Our target is a YybH family protein from Rhodobacterales.

Target sequence: MSAANFIKDYEAALGTQDWNEVGPLIGEDARIVFSDGSLFEGKLAIQAAYERNFASIEGESYRMENIRWLAESSDTAAYMFDYYWAGYISGKDASGSGRGTAVLVRAKGKWVLIGEQLGPMNK

Starting nanobody, numbered sequentially like the target: QVQLQESGGGLVQPGGSLRLSCAASGLTLSYYAMGWFRQAPGKEREFVAMIGMGGVRTDYADSVKGRFTISRDNGKNTVYLQMDSLKPEDTAVYYCAASLVLFGFSGDENLFPSWGQGTQVTVSS

Backbone model:
Amino acid sequence: MSAANFIKDYEAALGTQDWNEVGPLIGEDARIVFSDGSLFEGKLAIQAAYERNFASIEGESYRMENIRWLAESSDTAAYMFDYYWAGYISGKDASGSGRGTAVLVRAKGKWVLIGEQLGPMNK
Amino acid sequence: QVQLQESGGGLVQPGGSLRLSCAASGLTLSYYAMGWFRQAPGKEREFVAMIGMGGVRTDYADSVKGRFTISRDNGKNTVYLQMDSLKPEDTAVYYCAASLVLFGFSGDENLFPSWGQGTQVTVSS
């Protein structure tokens, strides 16, 4: 699996809204800053945040676009991206977008996310 | 199952201050982005302020910037709206709302599945 393939796998996993699909892509000591500025450290905290989100949003889709590689080697990758999400909350259409930066490492033959920061999309 | 209860509304003269509180039962507010919205009679509900789960990021409607301050006390499971320099135009029912959206931070009320019943604020001489 390449770093580029990881991005496709992560996008697809998030679309399932199932931690069993997402969890294998997240490093044990990963850190994620979500769009509201909140920092979650470690896979268990990240799992709890995602599962609360999955329970709140019906049929959430998530896509990443405009990938901009900052670094890519055999065992480390970093990239910036734009993201778009959509779904239903209490029967109403909901959607949004933003911009993120992510860091991957290859550990034990697998690419995993070790860092991600999401935020607003400014021009 | 989510129950949000606003309090602190009332009648106040122009230029006065009020502090609204939003307490929760059946949920832990530290897991939610929290917002305040308001609705004047015959008007659509509008965004007032919001605060992220971590309490660092906030956003305000232009009409209240510099006069209103949102804050949270996760130890008391409560969110506050400090309203200073109140104007007659601030007269409305004020609602507390909660959101679990991780990929957005926006005052779009469609992002908030959970709402309180509201508390009346009246600014009049």

All structures and binding effects here are model predictions, and experiments might show something different.

## Trial 1: G104Y

With G104Y, the binder's predicted affinity falls. This CDR3 glycine only grazes the target's S35 and W85. Tyrosine lies against target I57, E60, Y62, Y83 and W85 and hydrogen-bonds to E60, but the binder loses backbone bonds to target S38 and N53. Perhaps fitting the ring disturbs the surrounding loops, so we keep the starting design as the parent sequence.

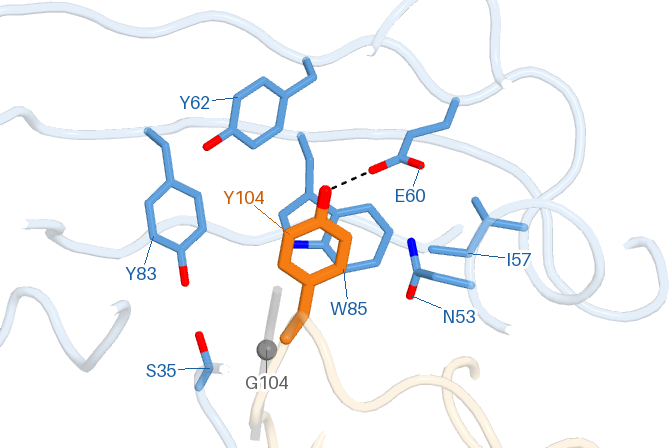
G104Y near target I57, E60, Y62 and W85, with the old side chain gray, the new one orange and target residues blue. Each close-up shows one of several predicted models, with close polar atoms joined by dashes; a bond that most other predictions lack is treated as absent in the text.

## Trial 2: L111S

Upon L111S, the complex is predicted to form much less readily. The CDR3 leucine rests on the target's W85 and A94, whereas serine hardly reaches them. We have probably removed a useful hydrophobic contact.

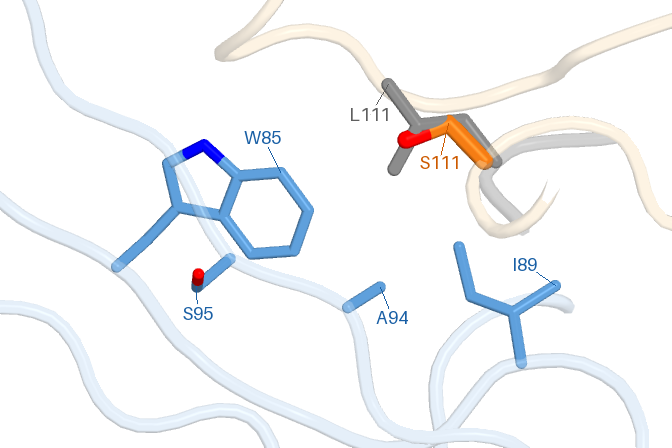
L111S beside target W85, I89 and A94.

## Trial 3: L111P

In terms of binding, L111P presumably makes the binder far inferior to the parent sequence. No reliable pose emerges, so we cannot say what replaces leucine's contacts. Proline is shorter and constrains the backbone, and either could matter.

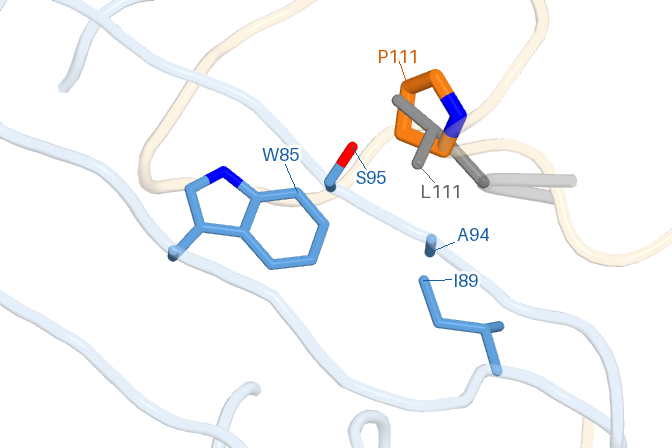
L111P with target W85, I89 and A94.

## Trial 4: L111D

The interface with L111D is likely much worse than that of the parent sequence. Again, the binder cannot be placed with confidence. A carboxylate would plausibly be a poor partner for the nonpolar surface of target W85 and A94.

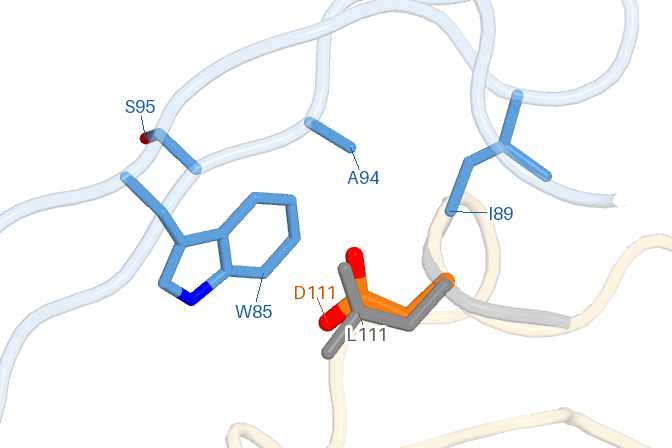
L111D, laid onto the earlier design's pose, near target W85, I89 and A94.

## Trial 5: F103Y

F103Y yields a looser binder in the prediction. This CDR3 phenylalanine sits among the target's Y50, E60, Y62, W85 and L118. Tyrosine keeps most of those neighbours, but trades E60 for target N53 and loses a backbone bond to W85. Its hydroxyl gains no hydrogen bond, which may make it costly to bury.

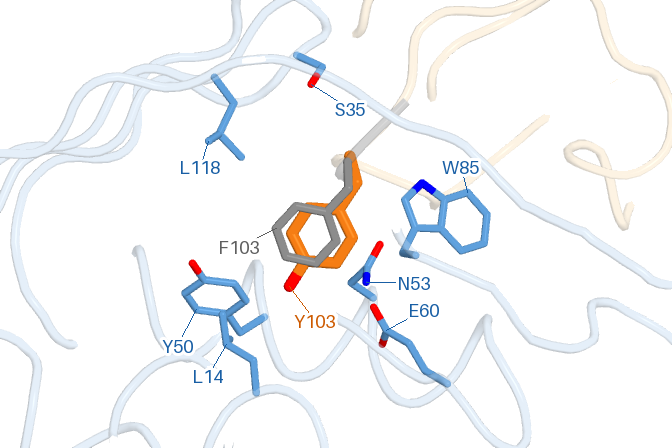
F103Y among target Y50, N53, W85 and L118.

## Trial 6: L111F

With L111F, computed affinity drops, though less steeply than with the other swaps here. Phenylalanine holds on to target W85 but lets go of A94. Taken together, these variants suggest that the position needs hydrophobic bulk, and that leucine's shape fits best.

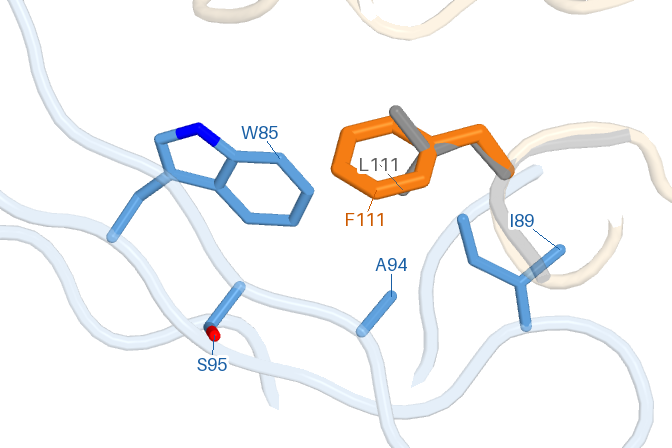
L111F next to target W85, I89 and A94.

## Trial 7: L102N

Upon L102N, the modelled complex forms far less readily. In CDR3, this leucine nestles against target F34, A49, Y50 and N53. Asparagine keeps F34 and the backbone pairing with target S35, and hydrogen-bonds to N53, but leaves A49 and Y50. Polar bonds apparently cannot repay the lost nonpolar packing.

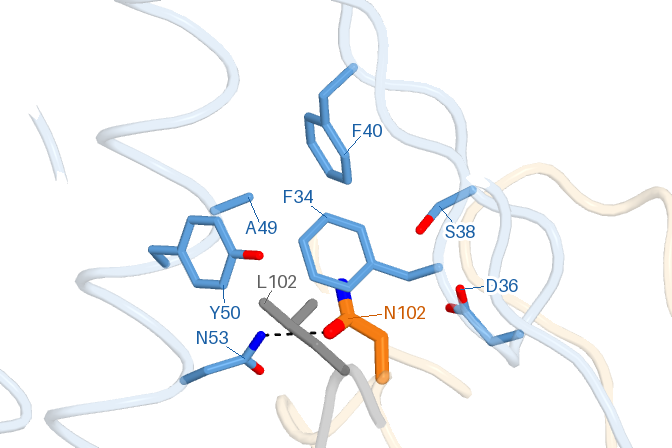
L102N among target F34, A49, Y50 and N53.

## Trial 8: G104Q

For binding the target, G104Q presumably makes the binder superior to the parent sequence. Where glycine offered almost nothing, glutamine lies along target W85 and G96 and hydrogen-bonds to W85 and the backbone of target S97. Some contacts go, including binder L111's with target A94. Still, a slender, flexible amide seems to suit this space better than tyrosine's ring, and we carry G104Q forward.

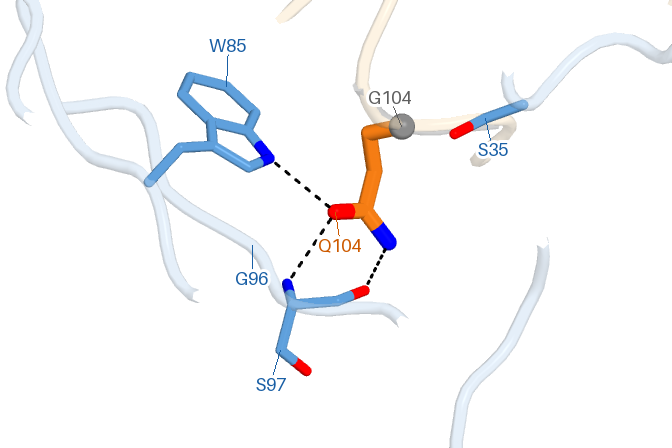
G104Q with target S35, W85, G96 and S97.

## Trial 9: F103R

The interface with F103R is likely better than that of the parent sequence. Arginine gives up phenylalanine's contacts with target F34, E60 and W85, but keeps Y50, Y62, Y83 and L118, reaches L14 and hydrogen-bonds to Y50. Its long chain can pack while its tip finds a polar partner, which tyrosine did not manage, and that may explain the gain. F103R joins G104Q in the parent sequence.

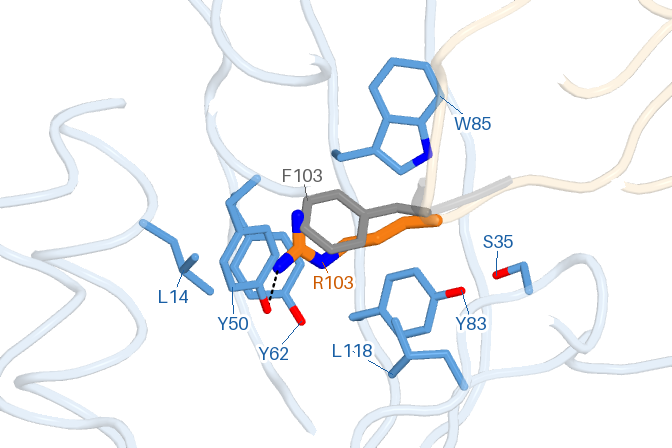
F103R among target L14, Y50, Y62, Y83 and L118.

## Trial 10: Y31R

Y31R, applied to this binder, is expected to loosen binding greatly. The CDR1 tyrosine leans on the target's R52, and arginine puts a second positive charge there, so repulsion is the likely culprit. Binder R103 also loses its hydrogen bond to target Y50, though it gains a salt bridge with E60.

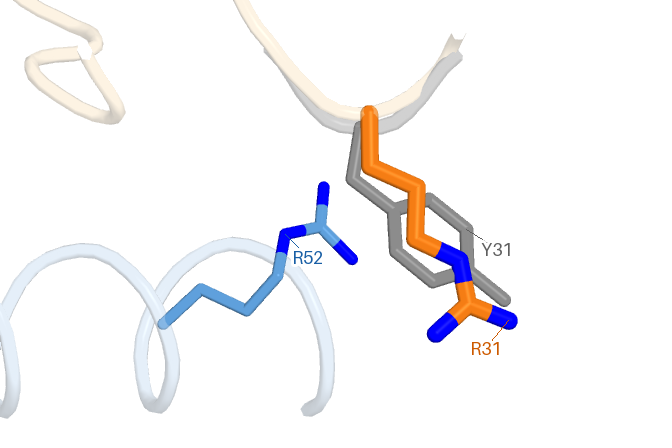
Y31R beside target R52.

## Trial 11: G52N

With G52N, predicted affinity declines. This CDR2 glycine just brushes target D36, while asparagine presses against it and hydrogen-bonds to its backbone. However, binder M53 loses its backbone bond to D36, and binder R57 stops packing there. The new side chain seems to displace its neighbours.

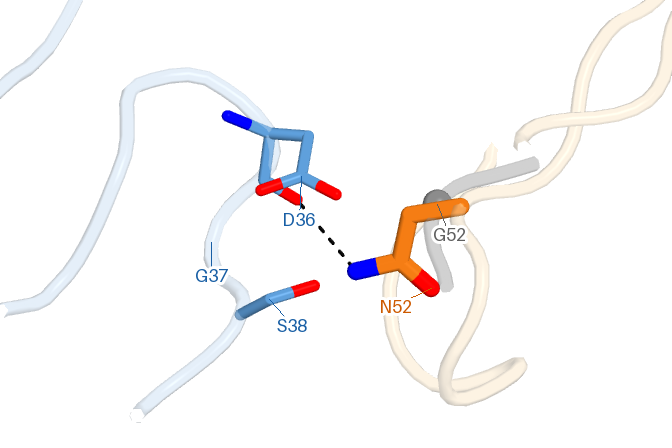
G52N near target D36, G37 and S38.

## Trial 12: L100N

Upon L100N, the complex should form much less readily, according to the prediction. The CDR3 leucine covers target R52 and S56, whereas asparagine offers only a hydrogen bond to S56. Nearby, binder L102 loses its backbone pairing with target S35, so L100 may also help seat the loop.

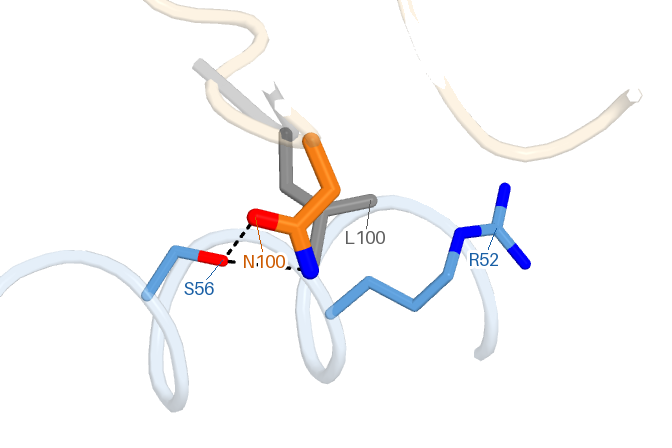
L100N with target R52 and S56.

## Trial 13: F105R

As a binding partner, the F105R variant is presumably far inferior to the parent sequence. The CDR3 phenylalanine rests on target S35 and D36. Arginine might seem a natural match for that aspartate, but there is no dependable pose, and so no new contacts to explain the result.

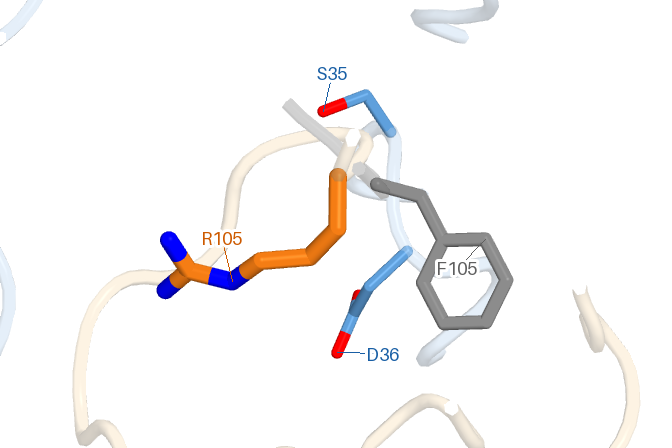
F105R beside target S35 and D36.

## Trial 14: N110Q

The interface with N110Q is likely about as good as that of the parent sequence. This CDR3 asparagine touches target K92 and hydrogen-bonds to the backbone of D93, while the longer glutamine merely skims that region. Those contacts may contribute little, and with no clear gain we keep N110.

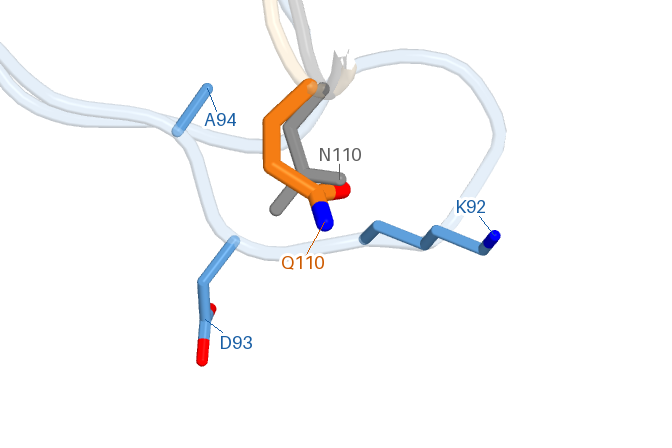
N110Q near target K92, D93 and A94.

## Trial 15: D59S

D59S yields a binder predicted to be roughly equivalent to the parent sequence. Neither aspartate nor serine makes lasting contact with the target from this CDR2 position, which fits the lack of effect. D59 stays.

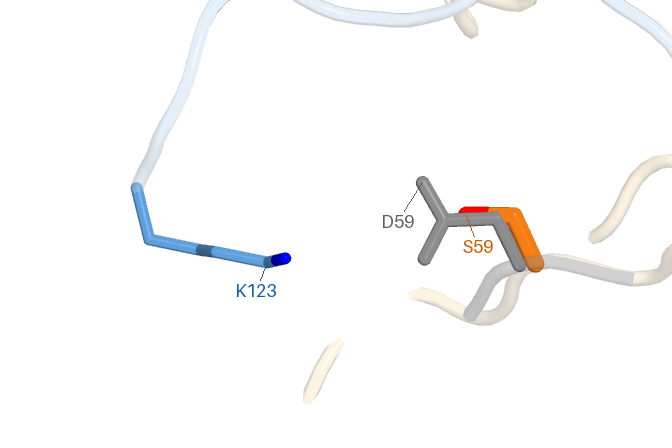
D59S with target K123.

## Trial 16: L102H

With L102H, modelled affinity falls sharply. Histidine keeps target F34, A49 and the backbone pairing with S35, but no longer packs against Y50 or N53. Binder R103 comes away from Y50 as well. As with asparagine, a more polar side chain seems ill suited to leucine's niche.

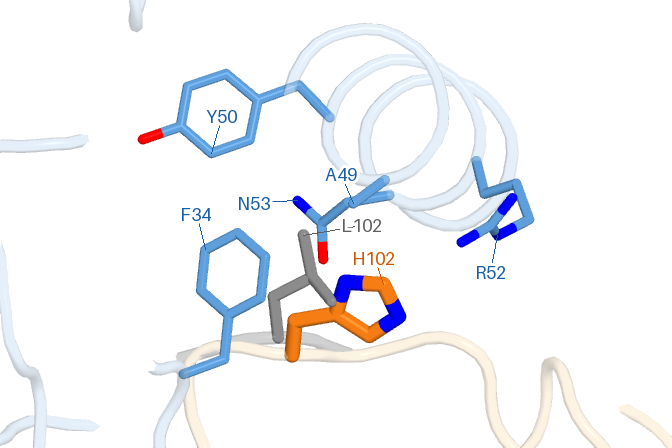
L102H among target F34, A49, Y50 and N53.

## Trial 17: R103I

Upon R103I, the complex is expected to form less readily. Isoleucine preserves the backbone bonds to target S35 and Y83 and touches I57, Y62 and W85. It loses arginine's reach to target L14 and L118 and the hydrogen bond to Y50, suggesting that hydrophobicity cannot replace length and a well-placed polar tip.

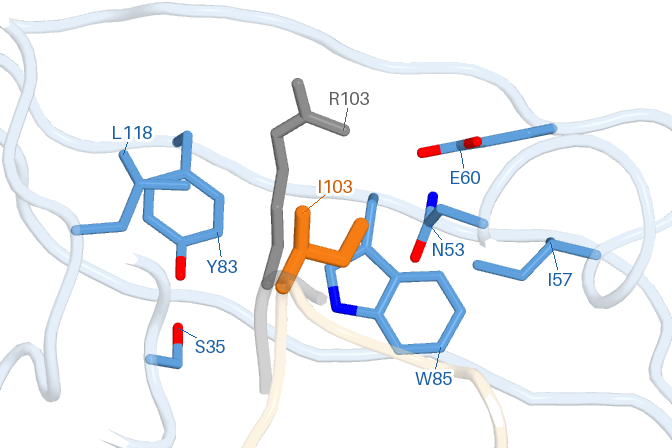
R103I among target S35, I57, Y83 and W85.

## Trial 18: M53R

In binding terms, M53R presumably improves on the parent sequence. The CDR2 methionine lies over target S38 and F40, with a backbone bond to D36. Arginine retains all of this, packs against D36 and forms a salt bridge with it. Adding a complementary charge while preserving the packing probably explains the gain, and we keep the swap.

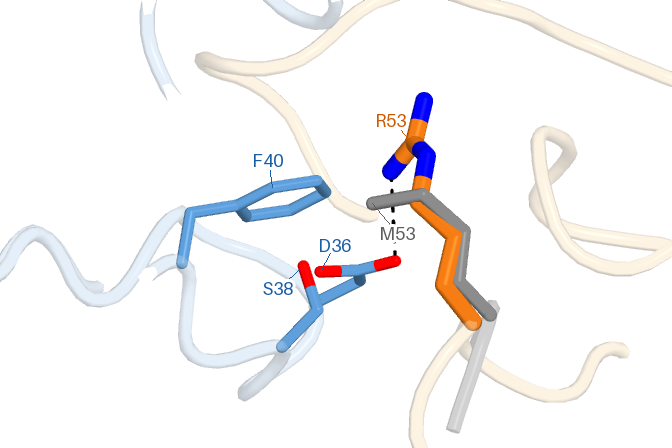
M53R with target D36, S38 and F40.

## What this target wants

The best design combines M53R, F103R and G104Q. It is predicted to bind far better than the starting nanobody, with a confidently modelled interface.

Final sequence: QVQLQESGGGLVQPGGSLRLSCAASGLTLSYYAMGWFRQAPGKEREFVAMIGRGGVRTDYADSVKGRFTISRDNGKNTVYLQMDSLKPEDTAVYYCAASLVLRQFSGDENLFPSWGQGTQVTVSS

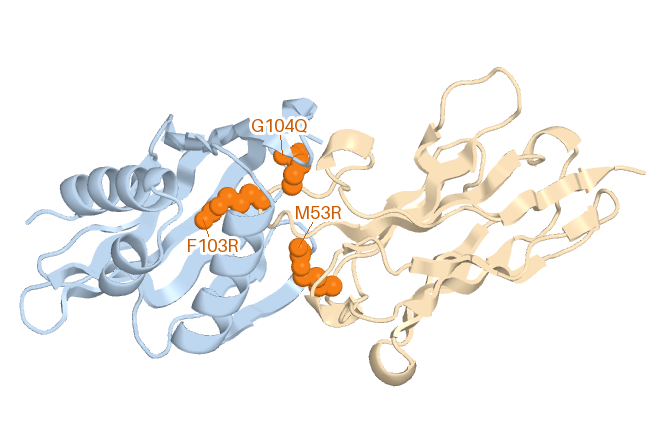
The whole final complex, with the target pale blue, the binder pale orange and side chains that differ from the start as orange spheres.

The predictions favor an interface carried mainly by CDR3, whose backbone bonds to target S35 and Y83. They favor leucine at binder positions 100, 102 and 111, against target R52 and S56, the F34 and Y50 niche, and W85, respectively. They also favor keeping the binder's aromatic F105 by target S35 and D36, and Y31 by target R52.

Long, flexible polar side chains are favored where they can both pack and bond: arginine at binder position 103 for target Y50, glutamine at 104 for W85 and S97, and arginine at 53 for D36. Binder positions 59 and 110 tolerate the swaps tried.

The predictions disfavor polar replacements for those leucines, proline or phenylalanine at binder position 111, tyrosine at 103 or 104, isoleucine at 103, asparagine in place of G52, and arginine at 31 or 105. Above all, they favor adding a hydrogen bond or a charge where the surrounding packing survives it.